The site on this target, a leucine-rich repeat protein from Gemmata, poses a problem of mixed chemistry. Its mostly helical surface sets aromatic and aliphatic side chains beside arginines, a histidine and an aspartate, so a binder has to cover greasy groups while accommodating polar ones. No binder here has been made or tested; all structures and binding effects are computed.

The target sequence, possibly a single domain: MFADWLEETARPAAIARARFIRLQIELANTSPDTATYPQHNFDLADEIDSLAVRWMRSWLTEFPPQVARTVWSQRLGAGAFRRGFLDGVRLSPKMFLATAPALFAAAPITSLHLHGEYSDGKMTALFTSPYLHKLHSVRLSGGWCGDRIARRLAKCSDLGAVRELDLSGCWLSDHGALDLARSPALARLSVLRVCRNRLTGFGVYMLASASTLSPLARFDAAENPGVRAPRW

The starting binder: MSEEEAFDAYFMEQSSLLYWSIDQKKSLEEARKMMEEVMDRFLKEYDFSEEYKNIMKELIEEMLAFMKWHEKQNS

Co-folded model of the target and the binder:
Amino acid sequence: MFADWLEETARPAAIARARFIRLQIELANTSPDTATYPQHNFDLADEIDSLAVRWMRSWLTEFPPQVARTVWSQRLGAGAFRRGFLDGVRLSPKMFLATAPALFAAAPITSLHLHGEYSDGKMTALFTSPYLHKLHSVRLSGGWCGDRIARRLAKCSDLGAVRELDLSGCWLSDHGALDLARSPALARLSVLRVCRNRLTGFGVYMLASASTLSPLARFDAAENPGVRAPRW
Amino acid sequence: MSEEEAFDAYFMEQSSLLYWSIDQKKSLEEARKMMEEVMDRFLKEYDFSEEYKNIMKELIEEMLAFMKWHEKQNS
């Protein structure tokens, strides 16, 4: 696995990186609700944080400089990573498109949050990108991008490996919900989140009841005008 | 006005009519008639592709299905 490969290089920063990855996986698997020894989880979290404090600058040299600066400027520390992979960082669509080849060469990225403004050209480049299609989980947000993203998804046949999509907080309306409900890409999702948008009851109804969707393991539309109490 | 912009206006008008119909407790038959009158007016005023015409018809059916579902939830 990636952690095993790092240890085989025998460099101190790579060995520290491998331990950091293994500890984050261990902590994720021993959640507070199931942990027998809460002090063990605190000790794991403390060691994870210590490794990040000591080694983060070294680890970030493997990433594109723009991404490294974003991780540092957001002061995420160990929180920049989930189960050992970069996850807590918000990249702009422009930065993602410019850095994706180097980013994916540096680590096996499966989950990413893109935040910012989307021109029509960037929308086209983004949804045809082979690197976006390698992700399992994608969150897209920023400005009033929701309906524009939904319209592009309605015209796409495929999102590649993507199975989890989060369009929360992007000003998505019922019109965007119609586009999503009709999208072939939506039919392949196991998770759809559209929280904190402007969906009315009709918008939520269309997404929840769309016959063209595959069975969703999770659908979340909380904090929309049409959803005052979770009834669906 | 592009067909996309014309459809946006159609959607807004149908959405307003949907919620007005629910508020006024209109029957499905009354709501369908009014929604079809809106669609006929837009088809007369604007040139829509066959794809958009189909979406316009499907929207009416989705809105009526929502009205029926909504009525059951509140009865």

The binder has 75 residues, and every higher residue number belongs to the target. The binder's first helix runs past Arg151, His175, Leu178 and the Thr200 loop, while its third faces Arg182, Phe202 and Tyr205. Each mutant is built on the incumbent, the best design so far.

The first mutant has tyrosine in place of Asp8, tyrosine in place of Glu58 and valine in place of Trp69. The old residues respectively hydrogen-bond to the target's His175, form a salt bridge with Arg182 and rest on Tyr205. Set against the incumbent, it is a far weaker predicted binder. No reliable binding mode emerges, and the loss cannot be assigned to any one mutation.

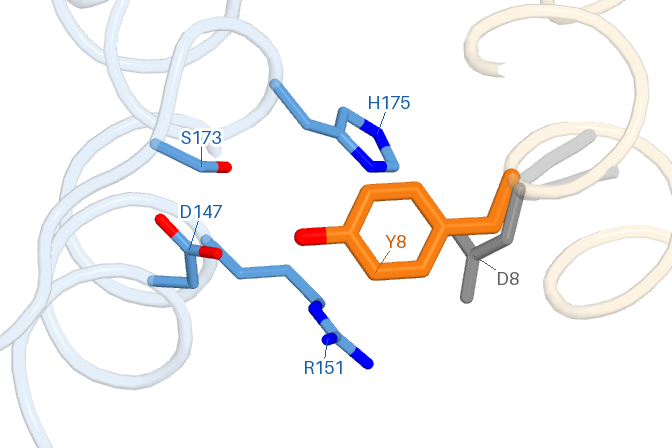
Tyrosine in place of Asp8, overlaid on the incumbent's pose near His175 and Arg151, with the old side chain gray, the new one orange and target residues blue. Only one of the repeated predictions is pictured each time, with dashes for its possible hydrogen bonds; the description keeps to bonds found in a majority of the models.

The next has leucine in place of Phe11, arginine in place of Leu18 and asparagine in place of Glu62. Phe11 lies against the target's Asp174, His175 and Leu178, and the other two touch Phe202. The expectation is that these mutations greatly weaken binding. The model cannot place the binder with confidence, perhaps because too much nonpolar cover is gone.

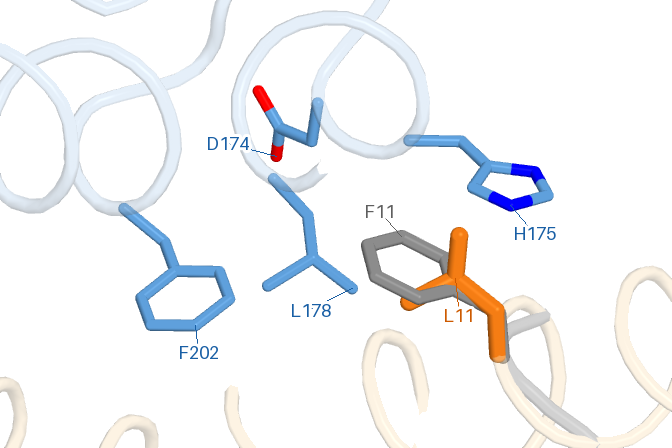
Leucine in place of Phe11, overlaid on the incumbent's pose near Asp174, His175 and Leu178.

Tyrosine in place of Phe66 alters a ring seated against the target's Gly201, Phe202 and Tyr205. This mutant is predicted to be about as good a binder as the incumbent, and is not kept. Tyrosine touches the same residues, suggesting that the hydroxyl fits but adds little.

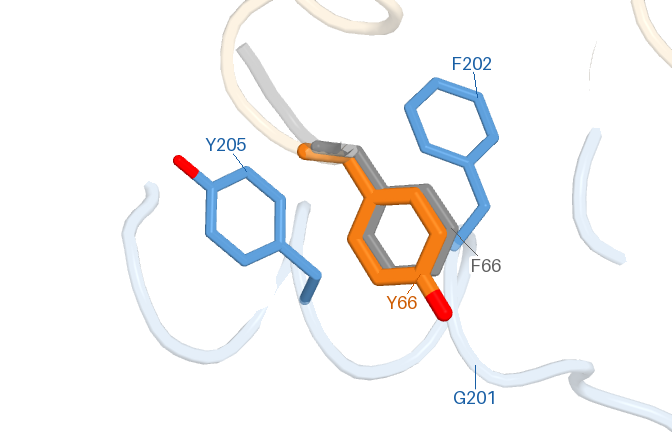
Tyrosine in place of Phe66, with Gly201, Phe202 and Tyr205.

Leucine in place of Phe66 changes the same contact. The mutation severely compromises predicted affinity. No dependable pose remains. Since tyrosine serves here, the position probably needs a broad, flat ring to cover the glycine and meet its aromatic neighbors.

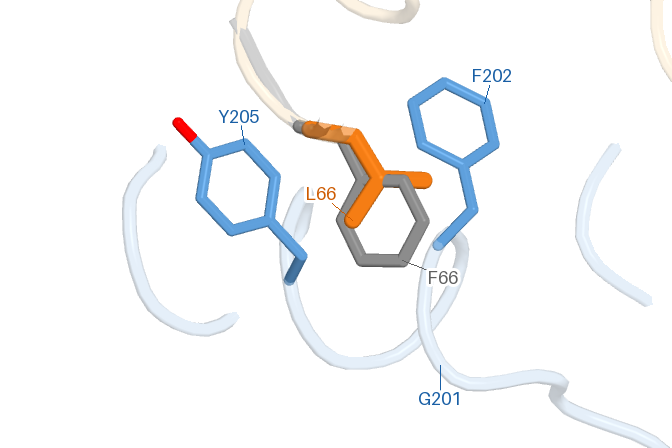
Leucine in place of Phe66, overlaid on the incumbent's pose near Gly201, Phe202 and Tyr205.

Another mutant combines leucine in place of Phe11, arginine in place of Met63 and glutamine in place of Phe66. Met63 touches the target's Phe202, between the patches the two phenylalanines cover. In the model it binds far less strongly than the incumbent. Its placement is uncertain; losing the ring at 66 might suffice, though the other mutations may contribute.

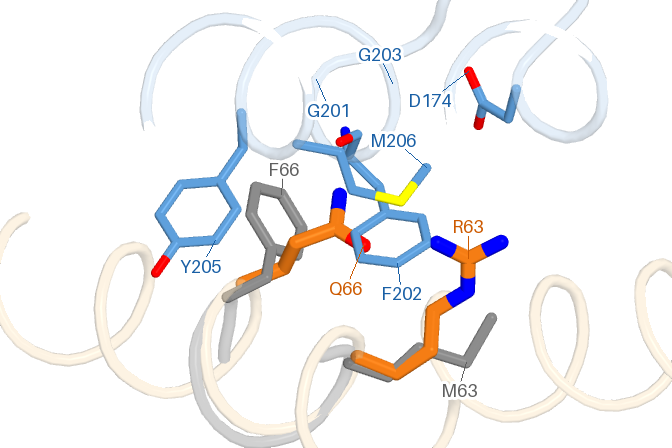
Glutamine in place of Phe66 and arginine in place of Met63, overlaid on the incumbent's pose near Gly201, Phe202 and Tyr205.

Asparagine in place of Glu4, tyrosine in place of Glu58 and glutamine in place of Met63 change the partners of the target's Arg151, Arg182 and Phe202, respectively. The computed outcome is a large loss of binding. No convincing complex forms, plausibly because both salt bridges vanish as a nonpolar contact turns polar.

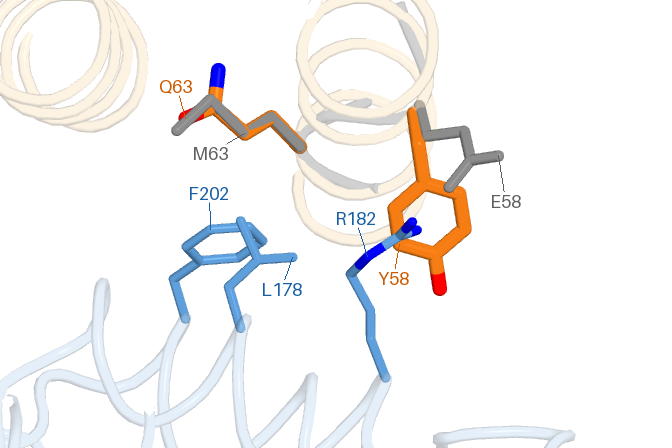
Tyrosine in place of Glu58 and glutamine in place of Met63, overlaid on the incumbent's pose near Arg182 and Phe202.

Isoleucine in place of Glu58, asparagine in place of Glu62 and phenylalanine in place of Met63 again alter the partners of Arg182 and Phe202. Set against the incumbent, this is a weaker predicted binder. Asn62 and Phe63 still meet Phe202, but Ile58 has no lasting partner. The missing salt bridge is a likely, though not isolated, cause.

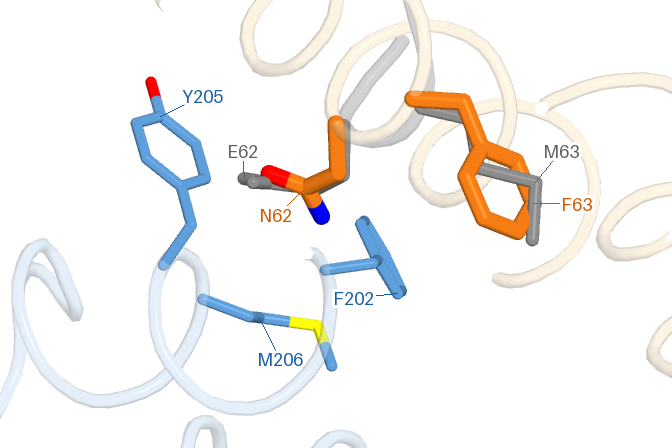
Asparagine in place of Glu62 and phenylalanine in place of Met63, with Phe202, Tyr205 and Met206.

Leucine in place of Phe7 changes a residue lying on the target's His175 and Leu178. The prediction is that it weakens binding. Leu7 keeps His175 but loses Leu178, while the binder's Glu62 picks up Met206. Shorter reach is one possible explanation, though only a tentative one.

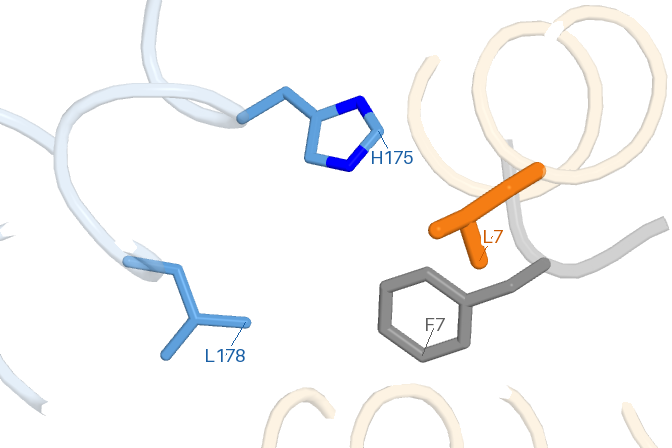
Leucine in place of Phe7, with His175 and Leu178.

Glutamate in place of Asp8 lengthens the acid that leans on and hydrogen-bonds to His175. This mutant is a better predicted binder and becomes the incumbent. Glu8 retains the hydrogen bond without the packing, and Phe7 loses touch with Leu178. The extra methylene may ease the bond's geometry, but the contacts show no obvious gain.

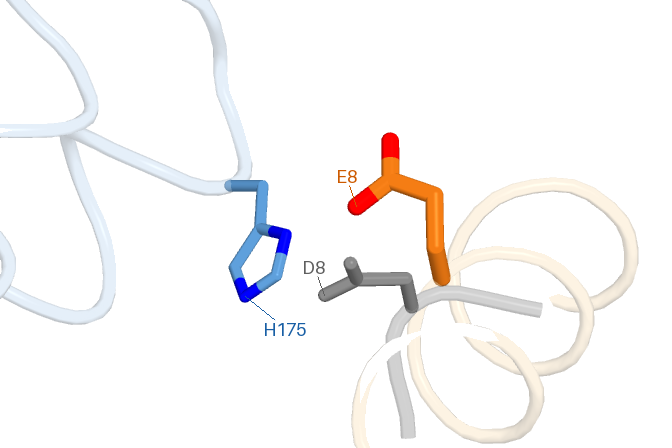
Glutamate in place of Asp8, with His175.

Leucine in place of Phe7 returns on this background, where the ring touches only His175. The mutation compromises predicted affinity. Leu7 still meets His175, and the binder gains contacts from Glu4 to Arg151 and Leu59 to Leu178. The contacts do not explain this loss, and they cast doubt on the idea of shorter reach.

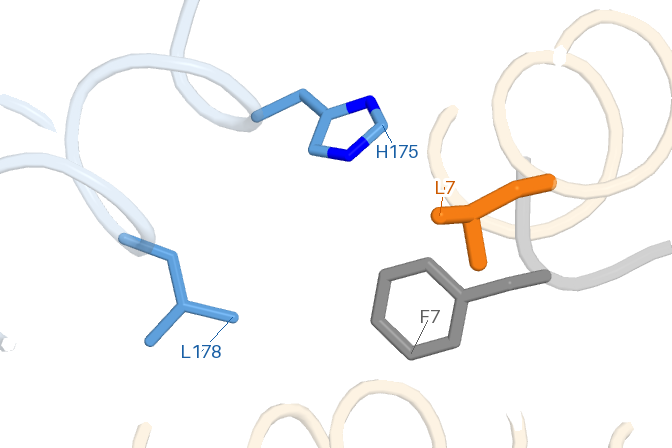
Leucine in place of Phe7 on the Glu8 background, with His175 and Leu178.

Next come tyrosine in place of Phe11, aspartate in place of Ile55 and valine in place of Trp69. The originals cover, in turn, the target's Asp174–His175–Leu178 patch, Arg182 and Tyr205. The mutant is modelled as binding far less strongly than the incumbent. It has no trustworthy pose, so an acid offered near Arg182 apparently does not make up for the altered packing.

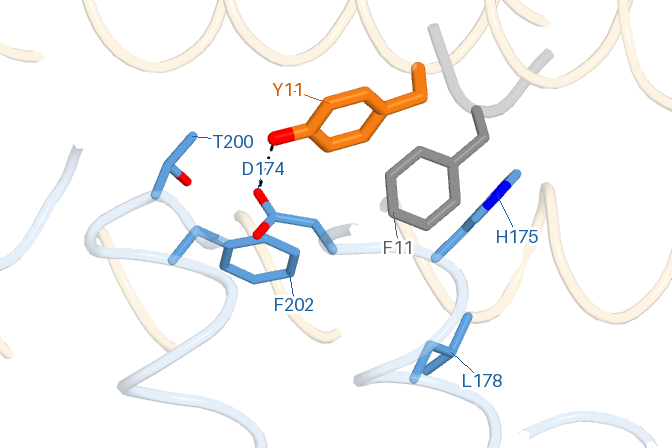
Tyrosine in place of Phe11, with Asp174, His175, Leu178, Thr200 and Phe202.

Lysine in place of Met12, glutamine in place of Glu62 and tyrosine in place of His70 follow. Of the old residues, only Glu62 steadily touches the target, at Phe202. The predicted outcome is a gain in binding, and all three carry forward. Gln62 stays on Phe202, Tyr70 grazes Trp232 and Lys12 has no regular partner. Removing an acid beside an aromatic ring may help, but no mutation is tested alone.

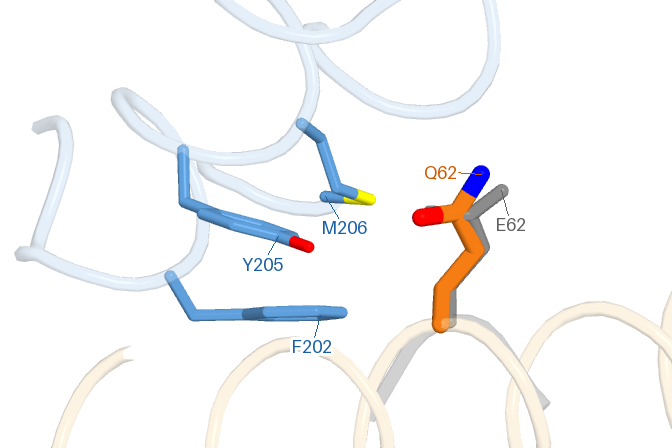
Glutamine in place of Glu62, with Phe202, Tyr205 and Met206.

The next mutant has serine in place of Glu8, leucine in place of Tyr19 and tyrosine in place of Ala65. Glu8 now only brushes His175, and Ala65 sits against Tyr205. Tyr19 rests on the target's Thr200 and hydrogen-bonds to it and to the backbone of Gly201 and Phe202. Set against the incumbent, this is a far weaker predicted binder. The pose is unresolved. Leucine cannot supply those hydrogen bonds, a likely cause, although Tyr65 could also crowd Tyr205.

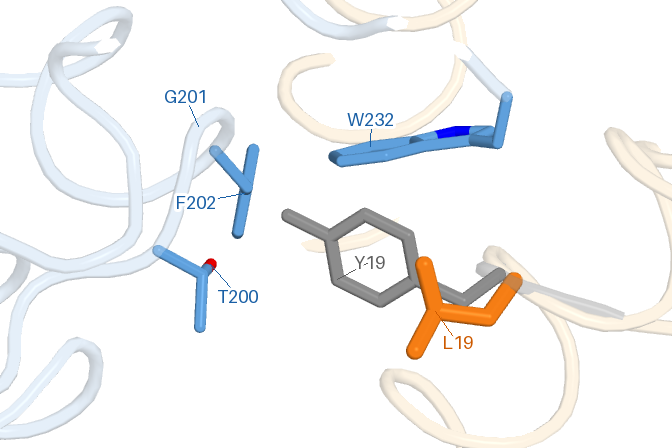
Leucine in place of Tyr19, overlaid on the incumbent's pose near Thr200, Gly201 and Phe202.

Methionine in place of Gln14, alanine in place of Glu29 and arginine in place of Gln62 change two residues without steady target contact and one on Phe202. The model suggests that they strengthen binding, and this becomes the incumbent. Arg62 spans Leu178, Phe202 and Met206, and the binder's Glu58 now also packs against Arg182. Arginine's long chain and flat tip plausibly suit this patch, though Met14 and Ala29, still without partners, may help indirectly.

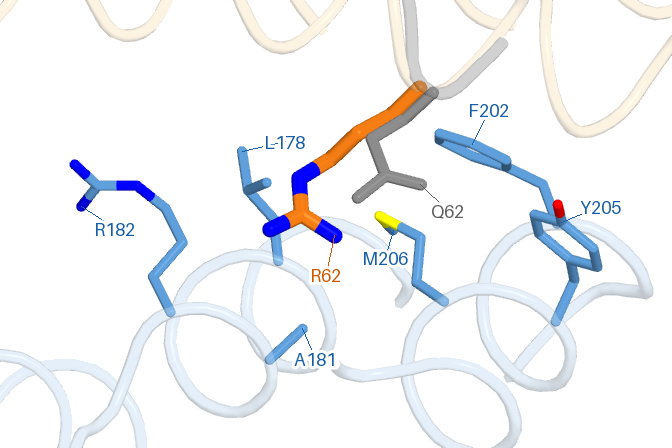
Arginine in place of Gln62, with Leu178, Arg182, Phe202 and Met206.

Arginine in place of Ala65 enlarges a residue next to the target's Tyr205. This mutant is about as good a predicted binder as the incumbent, which stays. Arg65 only skims the ring, so its added length seems to go unused.

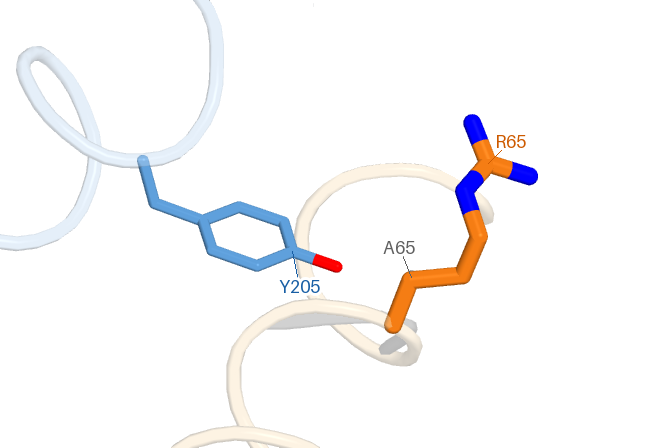
Arginine in place of Ala65, with Tyr205.

Glutamine in place of Phe7 replaces a ring that, in this incumbent, lies on both His175 and Leu178. The mutation roughly spares predicted affinity and is not kept. Gln7 makes only glancing contact with His175, so the ring appears dispensable here. Why leucine fares worse is unclear, and the backgrounds differ.

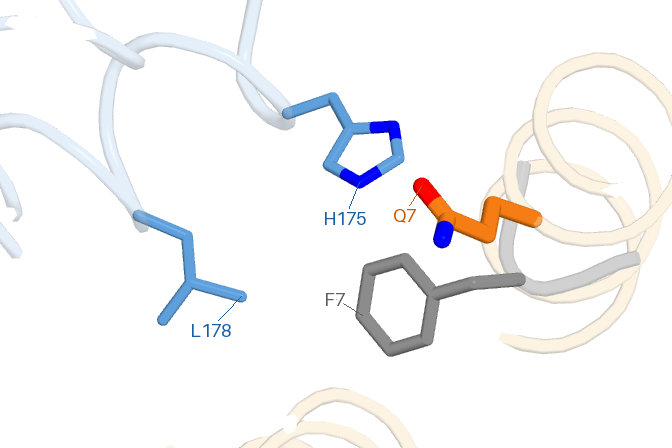
Glutamine in place of Phe7, with His175 and Leu178.

Arginine in place of Glu4, tyrosine in place of Leu18 and lysine in place of Tyr19 alter the partners of Arg151, Phe202 and the Thr200 loop. The mutant is computed to bind far less strongly than the incumbent. Arg4 sits against the like-charged Arg151, Lys19 loses the loop, and Glu8 loses its hydrogen bond to His175. Tyr18 keeps Phe202 and joins the binder's Lys19, Ile22 and Phe66 on the target's Trp232. That packing apparently cannot offset the repulsion and missing hydrogen bonds.

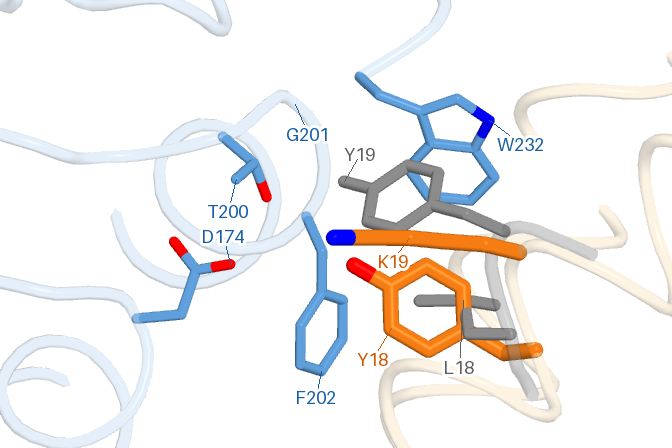
Lysine in place of Tyr19 and tyrosine in place of Leu18, with Thr200, Gly201, Phe202 and Trp232.

The best design overall carries Glu8, Lys12, Met14, Ala29, Arg62 and Tyr70. It has a confidently modelled interface and is predicted to bind far better than the start.

Its sequence: MSEEEAFEAYFKEMSSLLYWSIDQKKSLAEARKMMEEVMDRFLKEYDFSEEYKNIMKELIERMLAFMKWYEKQNS

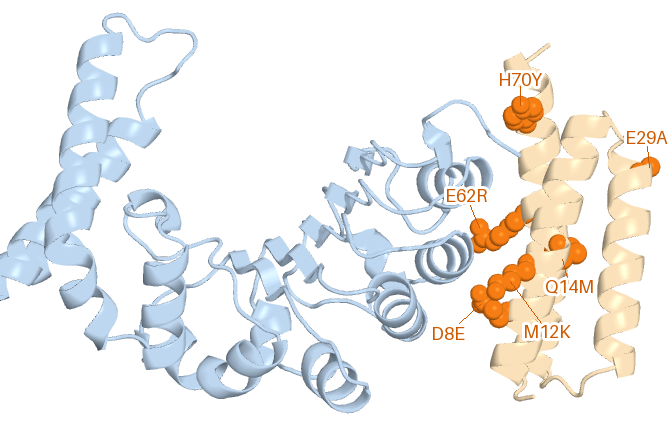
The final complex, with the target pale blue, the binder pale orange and side chains that differ from the start as orange spheres.

The predictions favor a binder that surrounds the target's Phe202, using Leu18, Leu59, Met63 and a long side chain such as Arg62. Single mutations support an aromatic ring at 66, either phenylalanine or tyrosine, and glutamate over aspartate at 8, facing His175. Combined mutations argue less directly for keeping Tyr19 on the Thr200 loop, Phe11 over His175 and Leu178, Trp69 on Tyr205, and acids at 4 and 58 opposite Arg151 and Arg182. Position 65 tolerates arginine and position 7 glutamine. The predictions disfavor leucine at 7 or 66, and caution against a positive charge facing Arg151 or giving up the loop's hydrogen bonds for packing on Trp232.